# Minibinder substitutions against 4-methyl-5(B-hydroxyethyl)-thiazole monophosphate biosynthesis protein

The target is 4-methyl-5(B-hydroxyethyl)-thiazole monophosphate biosynthesis protein from Thermaceae.

Target sequence: MRIGVLLTMGFLEAEAAPVLDAVRILREAGAGIEAFTLAKSRHALEGAAGTVWTAKYALSARPELDVLVVPGSKGLARAARDLQIELWLEEVWPRLEAVFLGANGPVFLGELGRAPQLVAAHPAYADEVKRYAKLGHETAYAVGKVTTTAGYLFLLGALLDHLQSAEFDIEPVLEQMALAFD

Starting binder: MTVEEAIERLREARKELNQLEARAETDEAAREELERLKVDVRAEAEELEAEFGDNEEFAQLYELVMRRAA

Modelled complex:
Amino acid sequence: MRIGVLLTMGFLEAEAAPVLDAVRILREAGAGIEAFTLAKSRHALEGAAGTVWTAKYALSARPELDVLVVPGSKGLARAARDLQIELWLEEVWPRLEAVFLGANGPVFLGELGRAPQLVAAHPAYADEVKRYAKLGHETAYAVGKVTTTAGYLFLLGALLDHLQSAEFDIEPVLEQMALAFD
Amino acid sequence: MTVEEAIERLREARKELNQLEARAETDEAAREELERLKVDVRAEAEELEAEFGDNEEFAQLYELVMRRAA
Repeated sequence: MRIGVLLTMGFLEAEAAPVLDAVRILREAGAGIEAFTLAKSRHALEGAAGTVWTAKYALSARPELDVLVVPGSKGLARAARDLQIELWLEEVWPRLEAVFLGANGPVFLGELGRAPQLVAAHPAYADEVKRYAKLGHETAYAVGKVTTTAGYLFLLGALLDHLQSAEFDIEPVLEQMALAFD
Repeated sequence: MTVEEAIERLREARKELNQLEARAETDEAAREELERLKVDVRAEAEELEAEFGDNEEFAQLYELVMRRAA
């Protein structure tokens, strides 16, 4: 299983890093899984907390992926209107088995006409998200291949639930990251 | 009309196709509506292409939209 993490300007490191580290833990435990970062280009990209990252792949490299993870960001609507991101996503969408969205993820899919009718989001983005979908009360909603979340560690939790349902043993992650998901 | 406005029309058409395709997976009436929308989308896209087809961004989006509306 190949998991792509799409980085956009101002991405939440608190959403991206836990996903990357959880998948690293599983891979080191012997699971047939990997995660990698994606961005429009391999130029330096600043996160919300001021860290500077270079994605492993530019979208033009067309890396194969089964699962897409999109961390929240203040620039996410602008990223969805970027033609190269739009063209890439529409090309890969039919082959994706699942898509997991961070704090304001319905904004990204809403700009692309792919937001579910009922979504989860972080309360700080509620007004923005409501333009595209009905905001529910749960911390995650799975509708078809799309899972929207309240963001932060709820994004990781939704991914881990999916991986457990796909018969991955997530216990190494829970132990190493000192997590309790109930 | 500007090329920016023409690009936005194509983006709106693509968004409508996406939304209606999702509904058409489980709704027969939406499947019929989707086929009608594809015809209308192709006709509008071709009209815009006659004027804006030399613009690179327009041309890339035009190819995407026409493939989806095929």

All structures and effects described here come from computational prediction rather than measurement.

Mutant 1. R to M at position 11 and K to D at position 15 rank far lower than the starting sequence. In the binder's first helix, R11 forms a salt bridge with target E86 and a hydrogen bond to the backbone of target R81, while K15 lies against target E111 and G113. The mutant cannot be placed reliably. Methionine cannot replace the polar bonds and aspartate may repel E111, so either could be responsible.

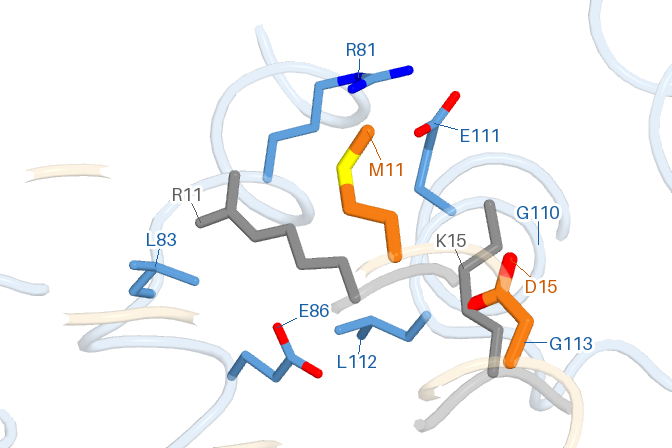
Substitutions at binder positions 11 (R to M) and 15 (K to D) near target R81, E86 and E111, with old side chains gray, new ones orange and target residues blue. Here and below, any dashes link polar atoms that lie close in one sampled model; the text follows the consensus of the predictions, so the two can differ.

Mutant 2. R to I at position 11 with L to Y at position 61 is predicted to be severely damaging. Again no dependable binding arrangement emerges. Isoleucine offers target E86 no polar partner, and tyrosine may fit poorly where L61, in the binder's third helix, meets target L83.

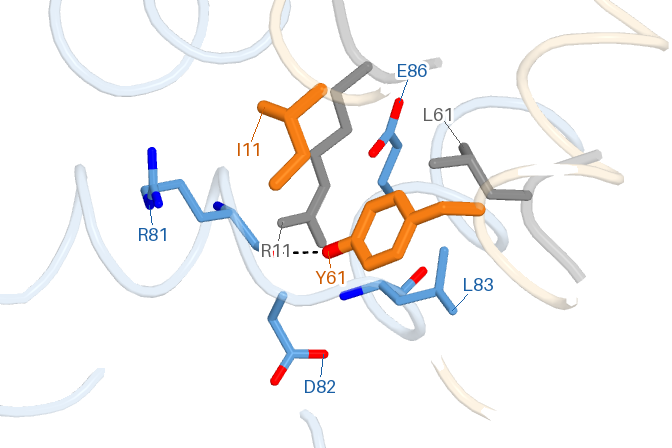
R to I at binder position 11 and L to Y at 61, with target R81, L83 and E86.

Mutant 3. A to Q at position 22 and E to D at position 57 rank higher, and both enter the parent sequence. A22, in the first helix, has no consistent target contact, whereas Q22 reaches a target loop and hydrogen-bonds to the backbone of A115. D57, in the third helix, rests on target L83 as E57 did. The new bond is a plausible explanation, though neither substitution is tested alone.

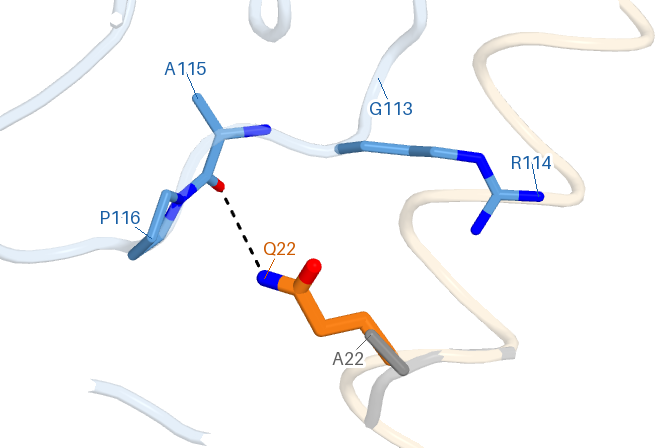
A to Q at binder position 22, beside target G113, R114, A115 and P116.

Mutant 4. R to Y at position 14 and Q to Y at position 22 give a large predicted loss. R14, in the first helix, forms salt bridges with target E86 and E90 and bonds to the target L112 backbone; Y14 only hydrogen-bonds to E90. Y22 gives up the A115 bond and merely grazes the target. Binder N18 also loses its hydrogen bonds to target E90 and R114, suggesting that the rings disturb the surrounding polar network.

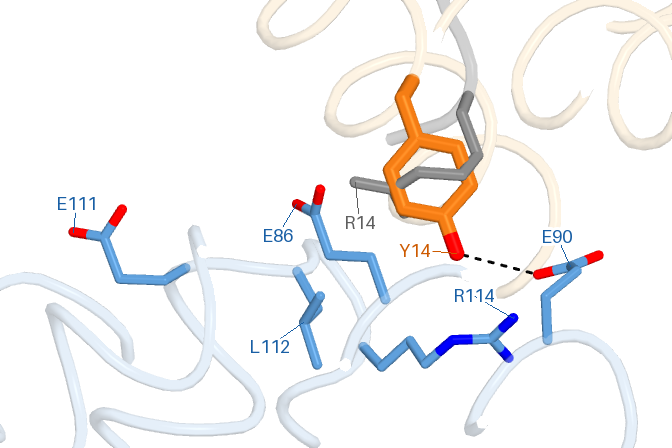
R to Y at binder position 14, with target E86, E90, L112 and R114.

Mutant 5. K to H at position 15 with Q to M at position 60 is strongly disfavored by the calculation. H15 gains hydrogen bonds to the backbone of target E111 and G113, but binder N18, Q19 and Q22 lose contacts with the adjoining loop. In the third helix, M60 still touches target L87 but lacks the hydrogen bond from Q60 to target Q84. The new bonds seem not to offset these losses.

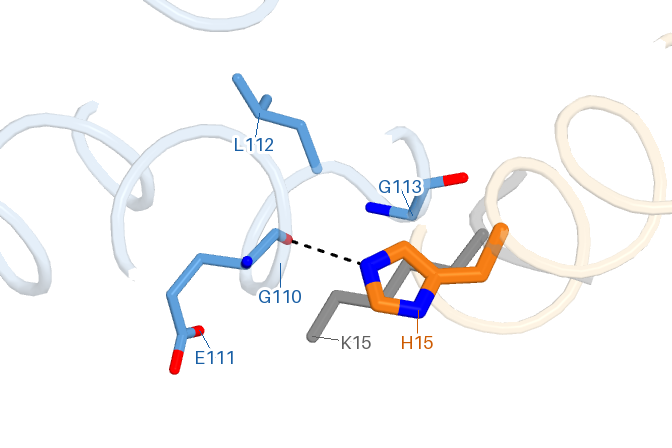
K to H at binder position 15, with target G110, E111, L112 and G113.

Mutant 6. Q to M at position 22 and L to H at position 64 are predicted to be tolerated, with essentially no change in rank. M22 trades the target A115 bond for packing against target R114. H64, in the third helix, covers target L87 and E90 as leucine did, although binder Q60 loses contact with L87. The A115 bond therefore appears replaceable. The parent sequence is retained.

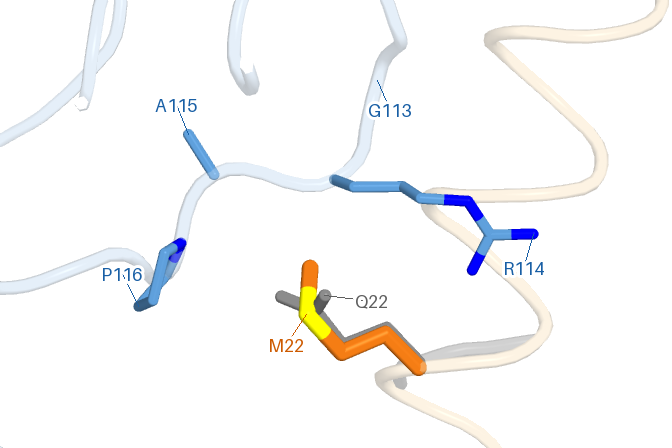
Q to M at binder position 22, beside target R114, A115 and P116.

Mutant 7. K to R at position 15, E to P at position 63 and R to K at position 68 rank lower. R15 gains a salt bridge with target E111 but approaches the positive target R81. In the third helix, K68 lacks the salt bridge that R68 makes with target E90, and binder R14 loses its own bridge to E90. Position 63 has no steady target contact with either residue, but proline could distort that helix.

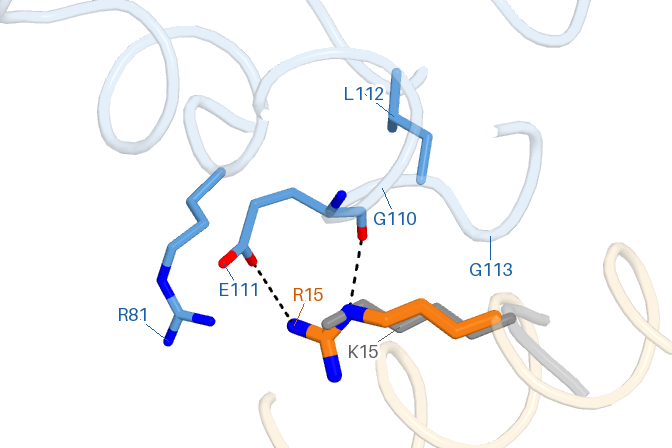
K to R at binder position 15, with target R81, E111, L112 and G113.

Mutant 8. R to H at position 14, D to L at position 57 and R to K at position 68 produce a predicted loss. H14 replaces the salt bridges to target E86 and E90 with hydrogen bonds and no longer reaches target L112. L57 still lies on target L83, and this time K68 keeps the E90 bridge. The contacts do not single out a cause.

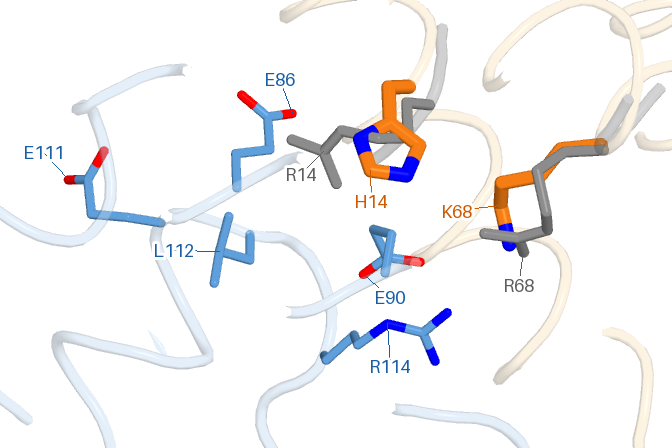
R to H at binder position 14 and R to K at 68, with target E86, E90 and R114.

Mutant 9. Q to R at position 22 and L to Q at position 61 rank much lower. The prediction fails to settle on a complex. Arginine could be repelled by target R114, and glutamine removes a hydrophobic partner for target L83, but both explanations are inferences from the parent structure.

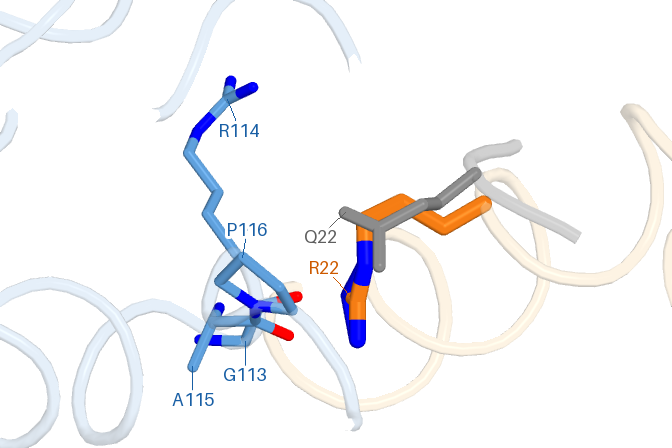
Q to R at binder position 22, beside target G113, R114, A115 and P116.

Mutant 10. R to N at position 14, E to Q at position 16 and E to A at position 49 are favored by the calculation, and all are carried forward. N14 hydrogen-bonds to target E86 and E90 in place of the salt bridges and leaves target L112. Binder R11 gains a bond to the target A80 backbone. Positions 16 and 49, in the first and second helices, make no steady target contact before or after. A compact amide evidently can serve this acidic pair, though the gain cannot be assigned to it alone.

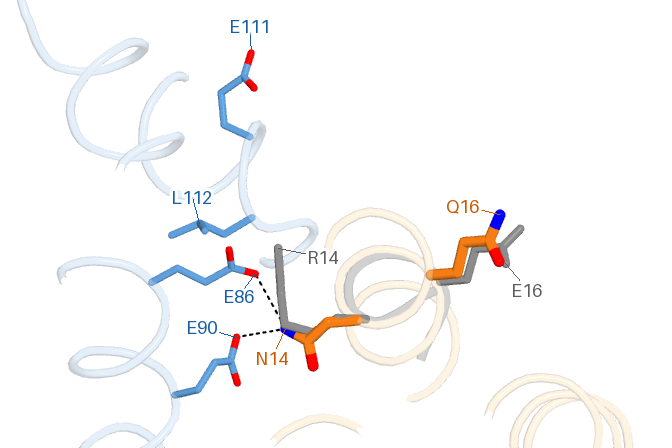
R to N at binder position 14 and E to Q at 16, with target E86, E90, E111 and L112.

Mutant 11. I to V at position 7, K to R at position 15 and Q to I at position 19 leave the rank about level, so the parent sequence stands. All lie in the first helix, where position 7 stays clear of the target. R15 keeps contact with target L112 and G113 but not E111. I19 still rests on G113 without the backbone-to-backbone hydrogen bond seen with Q19, suggesting some latitude here.

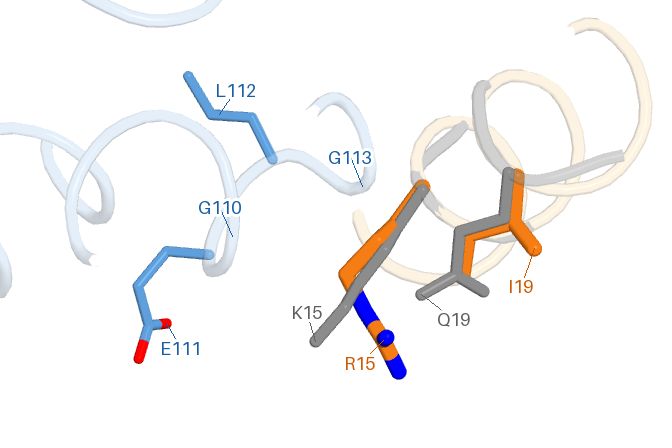
K to R at binder position 15 and Q to I at 19, with target E111, L112 and G113.

Mutant 12. N to K at position 14 with E to R at position 47 is predicted to be neutral and is not kept. K14 forms salt bridges with target E86 and E90 where N14 makes hydrogen bonds. Position 47, in the second helix, has no steady target contact either way. Restoring a positive charge opposite these glutamates brings no evident advantage.

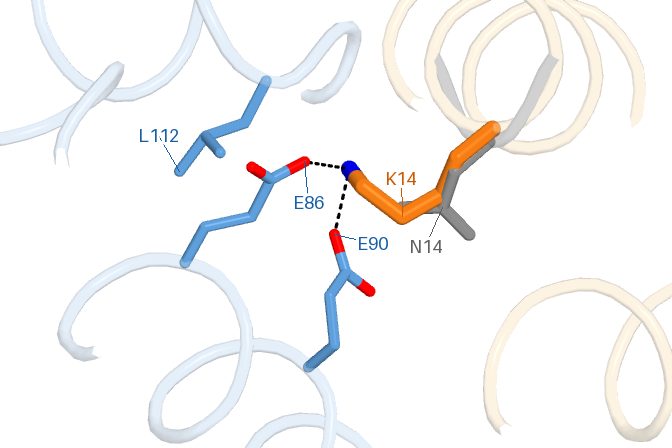
N to K at binder position 14, with target E86, E90 and L112.

Mutant 13. Q to N at position 22 and L to F at position 61 are disfavored by the calculation. The shorter N22 loses the target A115 bond and only brushes the loop. F61 extends from target L83 onto E86 and L87, while binder R11 loses its bond to target A80. Insufficient reach at 22 or excess bulk at 61 could account for the result.

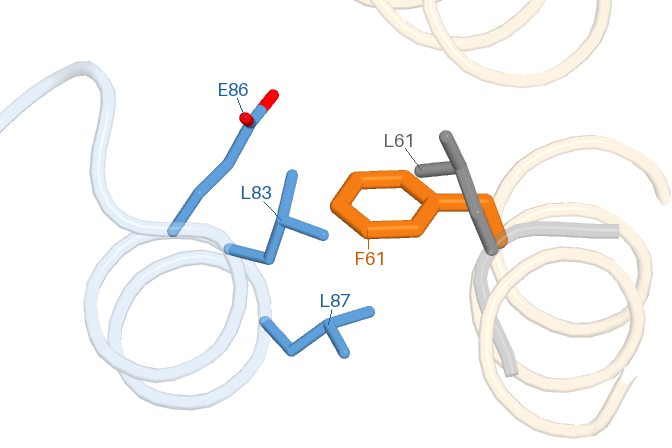
L to F at binder position 61, with target L83, E86 and L87.

Mutant 14. N to R at position 14 and K to R at position 15 rank lower. R14 restores the salt bridges to target E86 and E90, and R15 adds another to target E111 while coming close to the like-charged target R81. Meanwhile binder R11 loses its A80 bond and its packing on R81, and binder L61 leaves target L83. The adjacent arginines may make their contacts at the expense of the fit elsewhere.

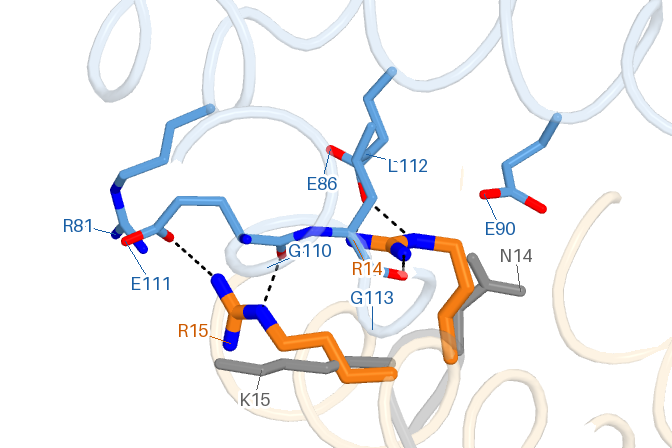
N to R at binder position 14 and K to R at 15, with target R81, E86, E90 and E111.

Mutant 15. Q to F at position 60 and L to W at position 64 bring a large predicted loss. F60 hardly reaches target L87 and cannot make the hydrogen bond to target Q84. W64 keeps contact with target L87 and E90 and extends to E91, but binder R11 loses its bond to target A80. These large rings may seat the third helix less well.

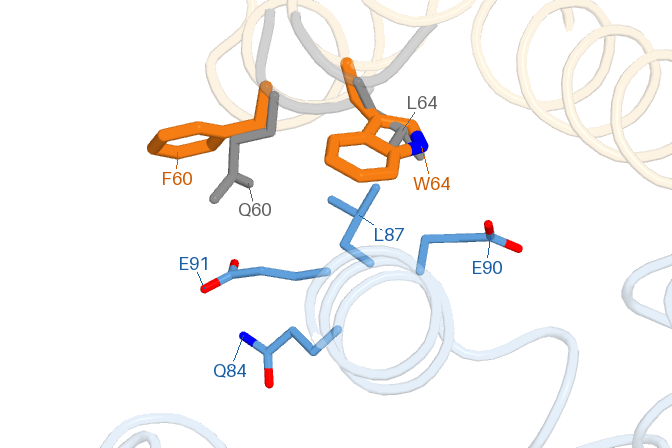
Q to F at binder position 60 and L to W at 64, with target Q84, L87, E90 and E91.

Mutant 16. R to W at position 11 with R to Y at position 68 is predicted to be highly damaging. W11 hydrogen-bonds to target E86 but gives up the salt bridge and the backbone bonds to target A80 and R81. Y68 exchanges its salt bridge for hydrogen bonds to target E90 and R114. Binder N14 loses its E90 bond, and binder Q60 parts from target Q84 and L87, so the aromatics appear to unsettle both contacting helices.

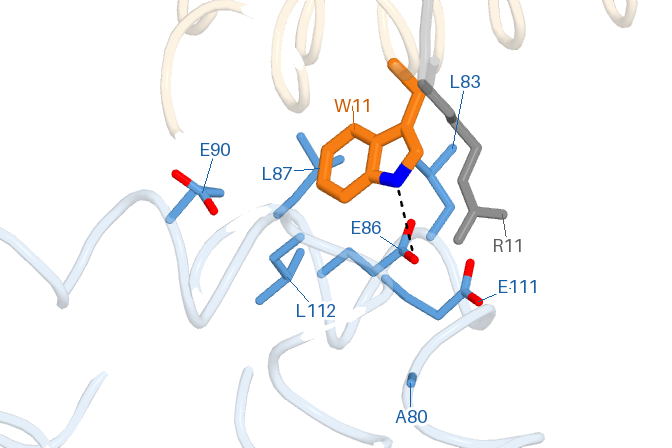
R to W at binder position 11, with target A80, E86 and L112.

Mutant 17. R to Q at position 11 and R to K at position 68 are predicted to be advantageous, and both are adopted. Q11 loses the target A80 bond but keeps the bond to the target R81 backbone and hydrogen-bonds to target E86. K68 preserves the salt bridge with target E90 and remains near the positive target R114. A neutral amide may suit position 11 because it supplies polar bonds without placing a charge beside R81, although its effect is not isolated.

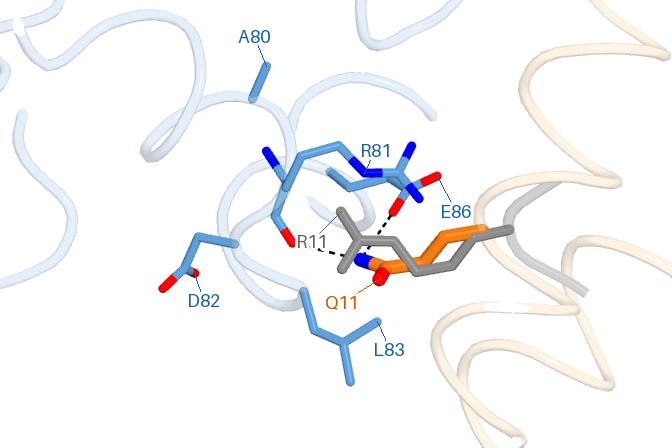
R to Q at binder position 11, with target A80, R81 and E86.

Mutant 17 is the best design overall. It combines the substitutions of mutants 3, 10 and 17, ranks far higher than the starting binder and has a confidently predicted interface.

Final binder: MTVEEAIERLQEANKQLNQLEQRAETDEAAREELERLKVDVRAEAEELAAEFGDNEDFAQLYELVMRKAA

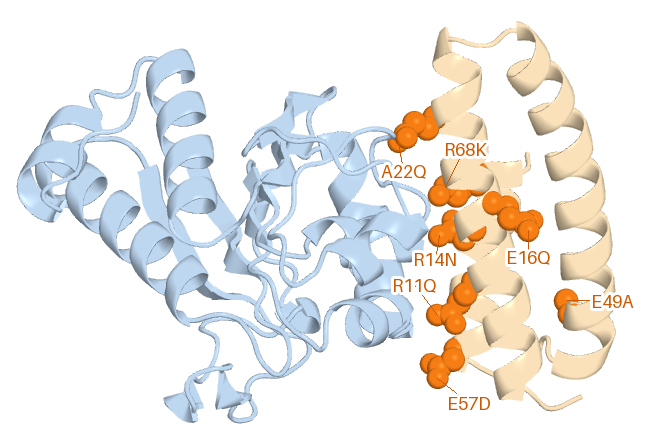
The final complex, with the target pale blue, the binder pale orange and side chains that differ from the start as orange spheres.

The predictions favor a binder whose first helix presents amides to target E86, E90 and the nearby backbone. Q11 bonds to target R81 and E86, N14 to E86 and E90, and N18 to E90, L112 and R114. Lysine is tolerated at 14, but additional salt bridges do not reliably raise the rank. Binder K15 and Q19 lie along target E111 to G113. Position 22 appears to need a long, flexible, uncharged side chain to reach the target loop, with glutamine favored and methionine tolerated.

On the third helix, the calculation favors moderately sized side chains over the hydrophobic target L83 and L87: D57 and L61 on the former, Q60 and L64 on the latter, with histidine tolerated at 64. Lysine or arginine at 68 pairs with target E90.

Every mutant that introduces phenylalanine, tyrosine or tryptophan ranks lower, as does every one with a hydrophobic residue at 11, a replacement for Q60 or L61, aspartate or histidine at 15, or proline at 63. These are the choices the predictions argue against, with the caution that each is tested only alongside other substitutions.